Interviewer: The target is a cupin with this sequence: MKIFDLDKTNAIKVDNYNSLGFYINRITSIDSKVMINFAHLEPNGIIGSHKASVNQMLIVVSGAGWVKSDNNPFIPITKNQVIFFNAGELHETKSDNGMTALIIESPDLKDDFLV

The starting design is a 74-residue minibinder: MRLRLLKAEADEKGEYLTLSYRDDDGRRYAGYLYRQGKRAILNIFRLDADGAVIERVRLSPADLDAELERLAAQ

Backbone model:
Amino acid sequence: MKIFDLDKTNAIKVDNYNSLGFYINRITSIDSKVMINFAHLEPNGIIGSHKASVNQMLIVVSGAGWVKSDNNPFIPITKNQVIFFNAGELHETKSDNGMTALIIESPDLKDDFLV
Amino acid sequence: MRLRLLKAEADEKGEYLTLSYRDDDGRRYAGYLYRQGKRAILNIFRLDADGAVIERVRLSPADLDAELERLAAQ
């Protein structure tokens, strides 16, 4: 399991097309099939423990929660974080007050843009 | 800000350290320290009275360096 911040301090300023005050974090680039889902986790909700079938990103959009990998303790997560799970990794996610996230899955999912 | 370390627990692979803190007002915090290659990442979050994550705490560079040194001695 890897954790990254989508922080403006790590972002690239983009001024193409006369853009102003515009910054991006590059997340991933994939040349193969990808599944993308937007997840809603209700208060006291759980994404039940399971092995990742392929590489996976959990990108927290709103709220906060906890994530664990294998038999390790839960760690806190909040909005604007990326959690990367390797294929075969056992993982579980929970939220006390609710959370929304983007879930990206691909065999070729890469984290090499993330810092 | 002054945080007292209550617990540090290493993962099975030794990749990260799970952390619990309390401040002088009795507020609770959860965090983690882990290393990815040459990166050392320390993230700390304030908890509410029920143990839910509220917000990320931003440490000054000096406070971050001091805490990283303290944790390296654990």

Where do they meet?

Designer: Binder A30, Y32, F45, L47 and V53 cover a largely hydrophobic patch around target I3, W66, I75 and P76. Binder R56 and R58 form salt bridges with target D5 and D7. All structures and outcomes here are computed predictions, and real binding may differ.

Interviewer: The starting design is our first reference for comparison. What does L17A, in strand 2, do?

Designer: It is predicted to bind worse. Neither side chain steadily touches the target, yet binder T18 leaves target P73 and the R58 salt bridge goes, while other contacts form. The leucine may support the binder's own fold.

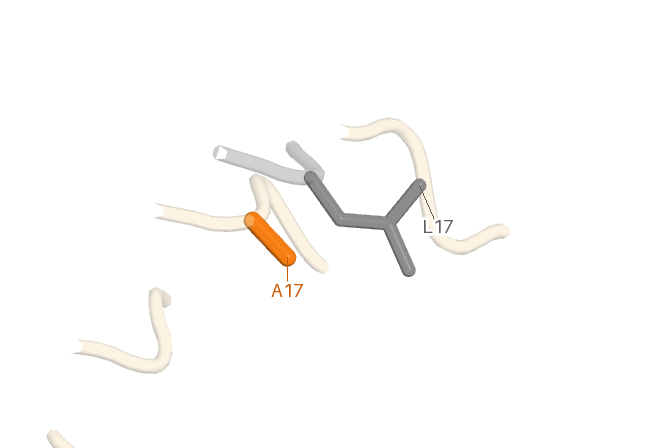
Close-up of L17A, old side chain gray and new orange, with no target residue (otherwise blue) near enough to draw. Each close-up shows one of several predicted models, with close polar atoms joined by dashes; the text counts only contacts that most of the models share.

Interviewer: And A52Y, in a loop?

Designer: That is expected to be a far weaker binder. The alanine rests against target D96, whereas the tyrosine variant cannot be placed reliably. There may be too little room for a ring.

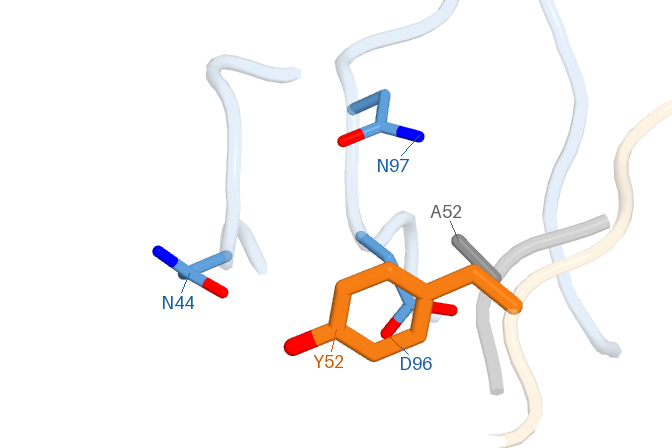
A52Y beside target N44, D96 and N97.

Interviewer: What about I41K, in strand 4?

Designer: It is predicted to bind better and becomes the reference. Isoleucine only grazes target I3, but lysine forms a salt bridge with target D7, which binder R58 releases. A positive charge plausibly suits this acidic stretch. Binder E15 and Y32 also gain hydrogen bonds to the backbone of target M1 and P76, respectively.

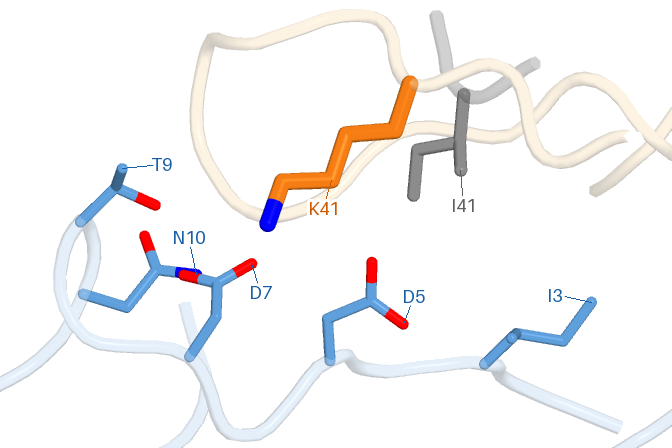
I41K with target I3, D5 and D7.

Interviewer: How do K13R and S60T in loops fare together with P61A in the helix?

Designer: The combination is predicted to bind worse. None of the new side chains has a steady target partner. Those E15 and Y32 hydrogen bonds disappear, and binder Y16 leaves target I3, but this trial cannot single out an edit.

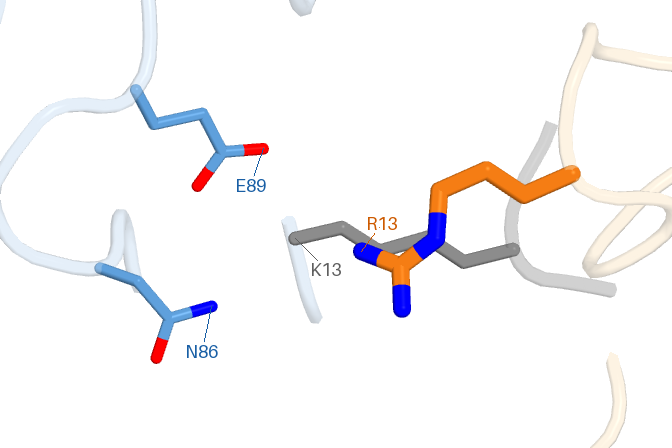
K13R with target N86 and E89.

Interviewer: What does K13R do alone?

Designer: Predicted binding is about the same, so the reference stays. Arginine turns a glancing contact with target E89 into a salt bridge. Such pairs often add little where water competes for the charges.

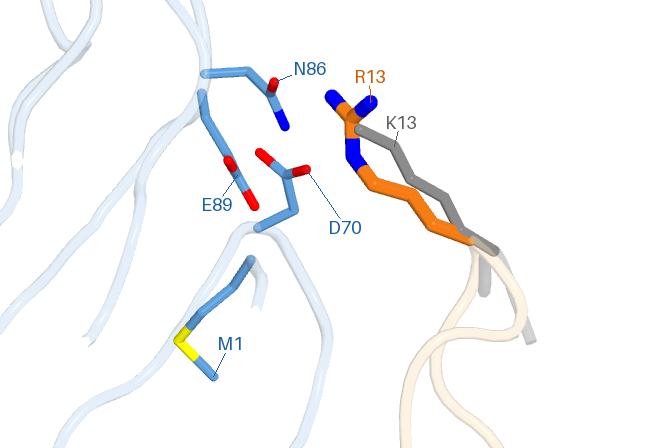
K13R near target M1, D70, N86 and E89.

Interviewer: And S60T alone?

Designer: It is expected to bind about as well, and is not kept. Neither serine nor threonine settles against the target. The triple edit's setback may therefore stem from P61A or from the combination.

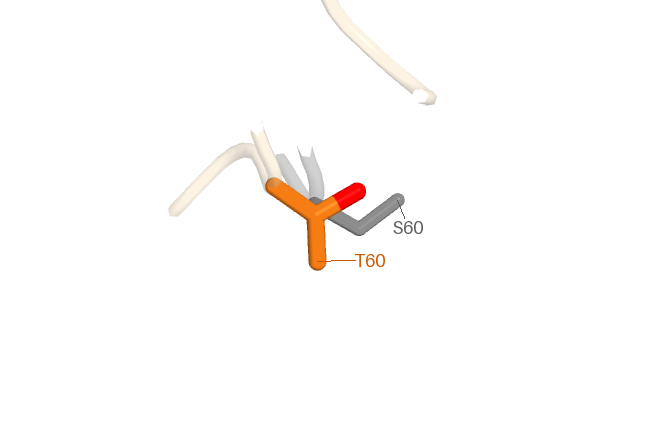
S60T, with no target residue close enough to show.

Interviewer: What happens with the loop edit E12Q?

Designer: Essentially no change in binding is predicted, so E12 stays. Glutamine removes a negative charge near target D70, suggesting that repulsion costs little. The hydrogen bond to target N72 survives, as a backbone interaction readily can.

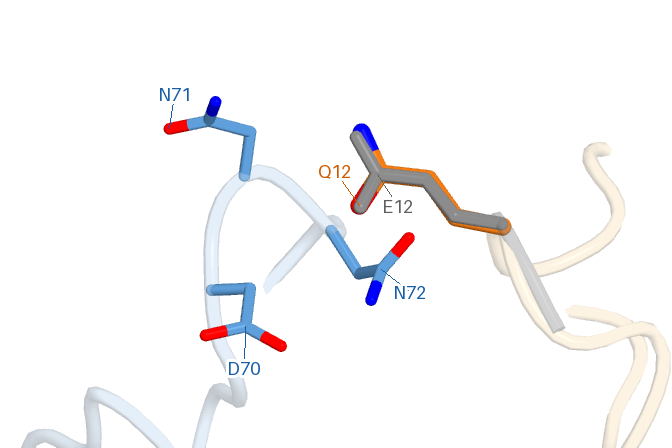
E12Q alongside target D70, N71 and N72.

Interviewer: How about N43S, in strand 4?

Designer: This is expected to be a stronger binder, and it joins I41K in the reference. Asparagine brushes target D5 and Q81, serine only Q81. Binder R56 gains packing on target T78, while binder T18 loses it on target I75. The smaller residue may let its neighbours settle, though its own contacts do not explain the gain.

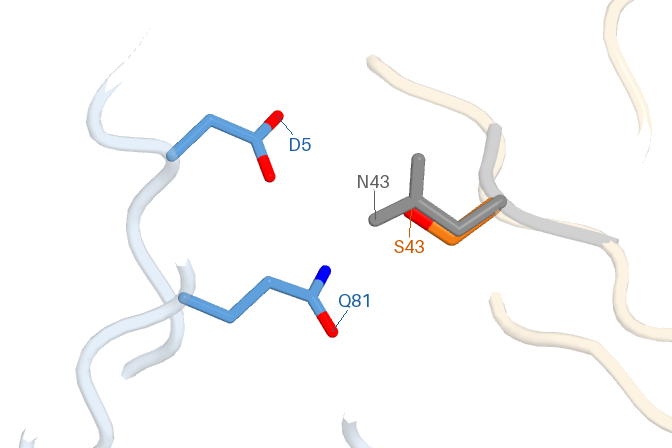
N43S with target D5 and Q81.

Interviewer: Suppose K13R and S60T come with R28S, in strand 3?

Designer: That design is predicted to bind better, and all three edits enter the reference. Binder R13 only skims target M1, D70, N86 and E89, and positions 28 and 60 have no lasting target contact before or after, so the contacts offer no explanation. R28S is the new ingredient, but without a trial of its own it cannot take the credit.

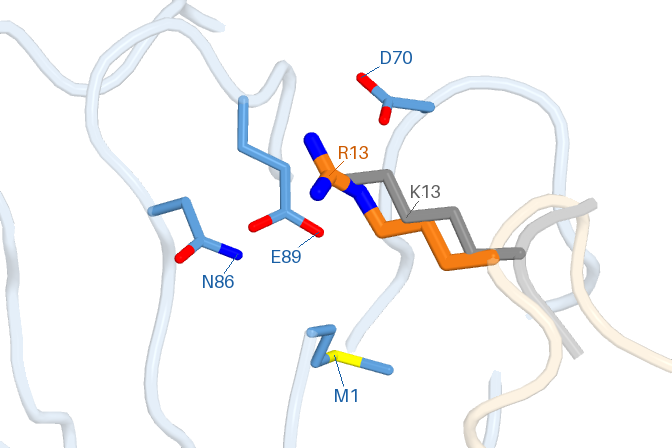
K13R among target M1, D70, N86 and E89.

Interviewer: What follows from Y16R, in a loop?

Designer: A far weaker binder is expected. Tyrosine lies against target M1, I3 and I75, whereas arginine makes only passing contacts. A flexible, charged side chain seems a poor substitute for a ring on that hydrophobic surface.

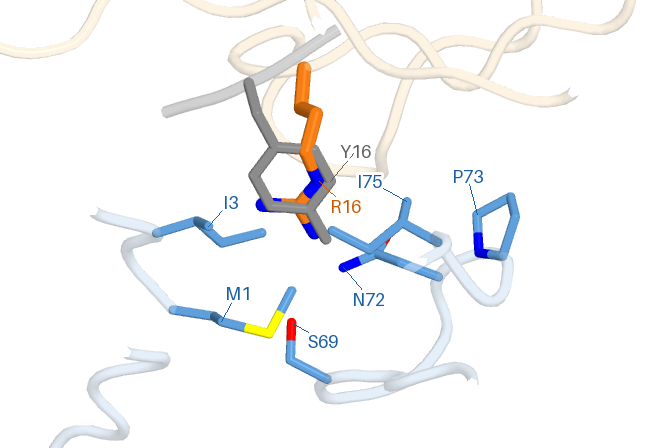
Y16R with target M1, I3, S69, N72 and I75.

Interviewer: And Y32G and R35E in strand 3, combined with A52I?

Designer: Together they are predicted to bind far worse. Binder Y32 nestles against target I3, I75 and P76 and hydrogen-bonds to target Q81 and the P76 backbone, while glycine scarcely reaches I75. Binder position 35 still grazes target I3, and 52 still meets target D96. The missing ring is the likeliest cause, though it is not isolated.

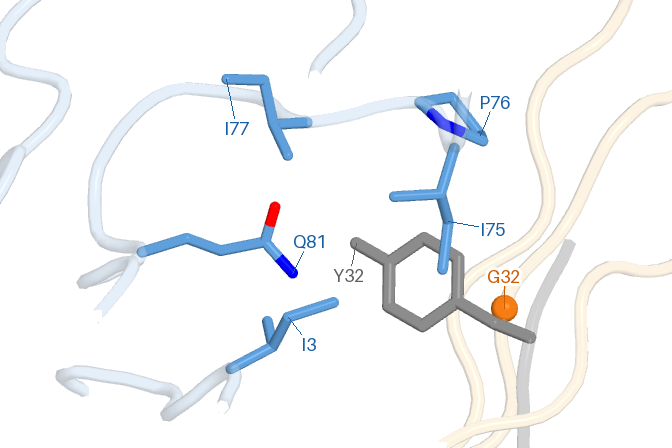
Y32G facing target I3, I75, P76 and Q81.

Interviewer: What about E15R in a loop, with A40S and S43N in strand 4?

Designer: This is expected to be a much weaker binder. Arginine loses the glutamate's hydrogen bond to the target M1 backbone and puts positive charge beside target K2. S43N undoes an earlier gain, while binder position 40 has no steady target contact either way. Repulsion and the reversal could both contribute.

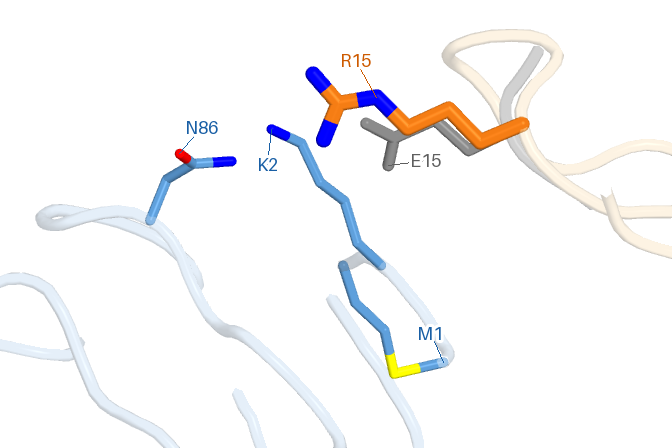
E15R next to target M1, K2 and N86.

Interviewer: How does Q36Y, in strand 3, fare?

Designer: It is predicted to bind far worse. In the reference, glutamine rests on target F4 and hydrogen-bonds to the backbone of target D5 and L114. Tyrosine instead meets target K2 and the I3 backbone, and binder E15, Y16 and Y32 lose contacts. The slim amide, able to donate and accept hydrogen bonds, appears to fit where a ring does not.

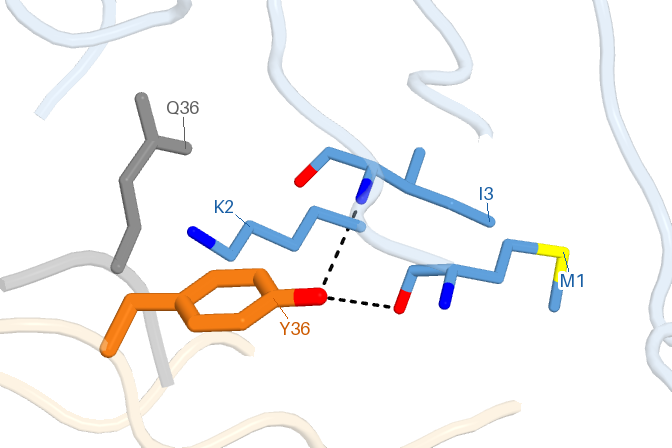
Q36Y with target M1, K2 and I3, the old binder laid onto the new pose.

Interviewer: What does Y32W do?

Designer: The prediction is a much weaker binder. Tryptophan still finds hydrophobic partners in target I3, I75, I77 and I83, but lacks tyrosine's hydrogen bonds to target P76 and Q81. Binder S43 picks up a bond to Q81, apparently without compensating. Taken with the glycine variant, this suggests that both tyrosine's size and its hydroxyl matter.

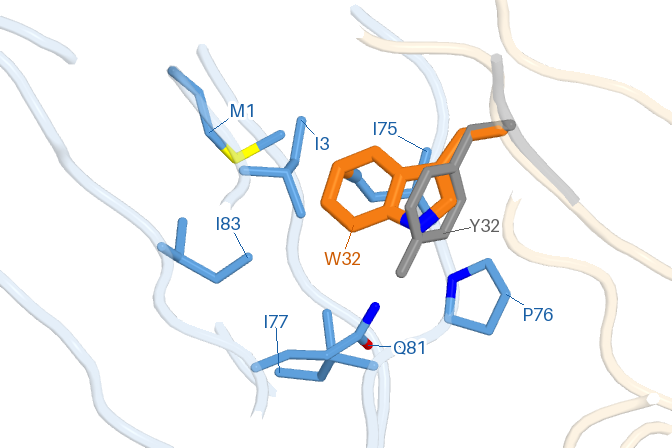
Y32W among target I3, I75, P76, I77, Q81 and I83.

Interviewer: And A30Q, on the same strand?

Designer: It is predicted to bind about equally, so the reference keeps alanine. Both side chains sit against target W66 and P76. There seems to be room for glutamine, but its amide gains no target hydrogen bond.

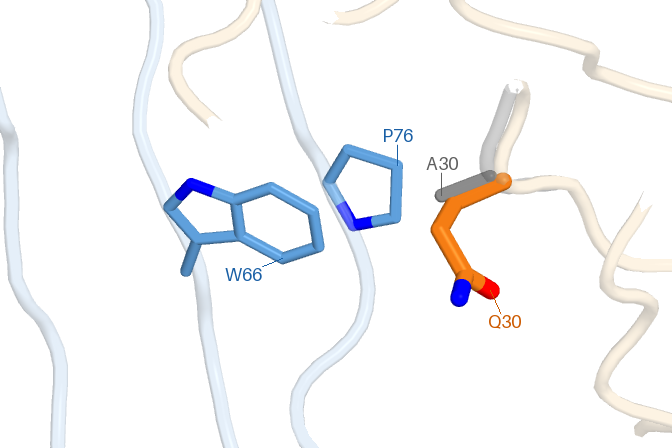
A30Q against target W66 and P76.

Interviewer: What about the loop edit V53Q?

Designer: Far worse binding is predicted. Valine fits against target A64 and W66, and with glutamine no dependable arrangement of the complex emerges. That spot probably favors a compact, nonpolar side chain.

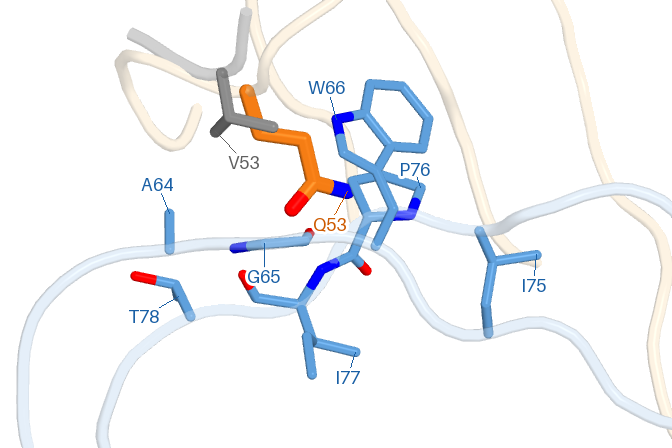
V53Q laid onto the earlier design's pose, near target A64, W66 and P76.

Interviewer: How does Q36W compare with the reference?

Designer: It is expected to bind far worse. Tryptophan touches target F4 and V115 but gives up glutamine's bonds to the target backbone. As with tyrosine here, binder E15, Y16 and Y32 lose contacts, suggesting that bulk at this position disturbs the wider interface.

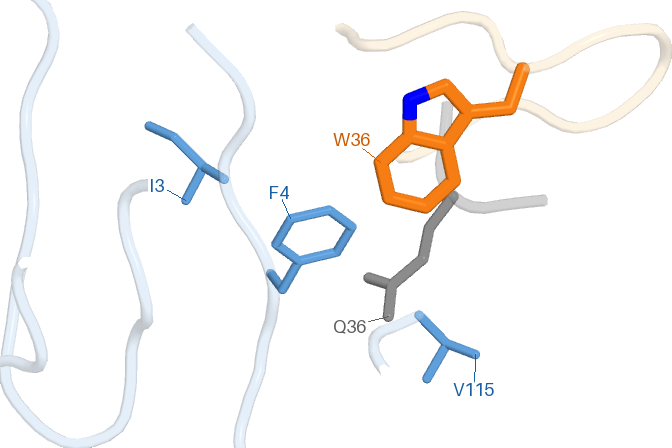
Q36W with target I3, F4 and V115, the old binder laid onto the new pose.

Interviewer: What comes of the loop edits R13L and E15Y, plus F45Y in strand 4?

Designer: They are expected to give a far weaker binder. In the reference, F45 lies on target P76, I77 and T78, E15 engages target M1 and K2, and R13 makes only light contact. The variant's placement is too uncertain to describe new contacts, and no single edit can be blamed.

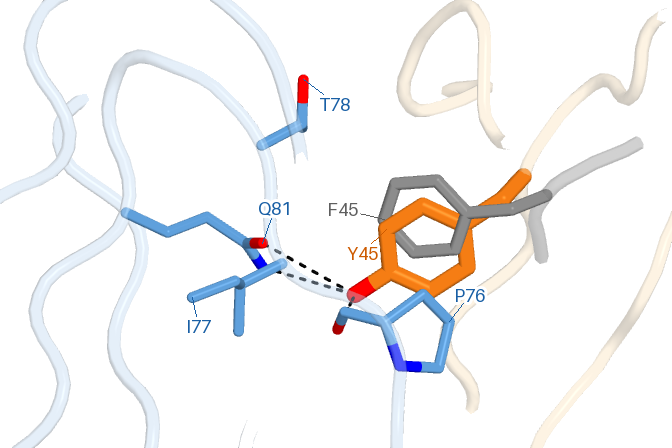
F45Y beside target P76, I77, T78 and Q81.

Interviewer: And E15W?

Designer: That edit is predicted to bind much worse, and the binder finds no reliable position. Glutamate offers a hydrogen bond to the target M1 backbone and a negative charge near target K2. Losing these could also help explain the variants with arginine or tyrosine here.

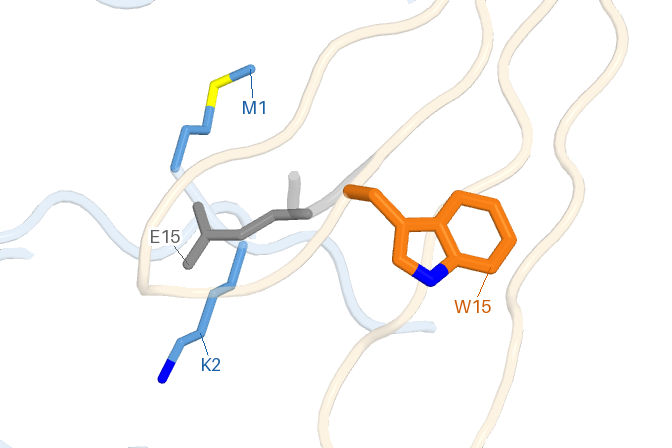
E15W laid onto the earlier design's pose, by target M1 and K2.

Interviewer: Which design is best overall?

Designer: The reference carrying K13R, R28S, I41K, N43S and S60T. It is predicted to bind far better than the start, with a confidently modelled interface. Its sequence is: MRLRLLKAEADERGEYLTLSYRDDDGRSYAGYLYRQGKRAKLSIFRLDADGAVIERVRLTPADLDAELERLAAQ

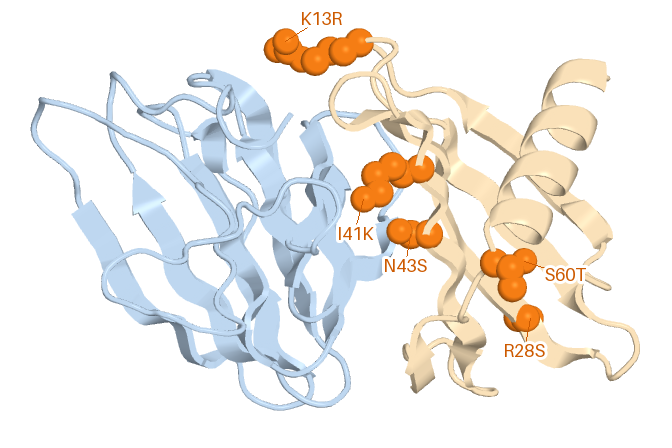
The final complex, target pale blue and binder pale orange, with side chains that differ from the start as orange spheres.

Interviewer: So what does this target want from a binder?

Designer: The predictions favor a hydrophobic centre with well-matched polar edges. Binder Y16 and Y32 cover target I3 and I75, with Y32 adding hydrogen bonds. Binder F45 lies over target P76 to T78, and compact V53 meets target W66. Around them, the predictions favor glutamate at binder position 15 near target M1 and K2, glutamine at 36 for the target backbone, lysine at 41 for target D5 and D7, and a small serine at 43.

They disfavor aromatic bulk at binder positions 15, 36 and 52, arginine at 16, glutamine at 53 and tryptophan in place of Y32. An added contact alone, such as a salt bridge to target E89, need not improve predicted binding.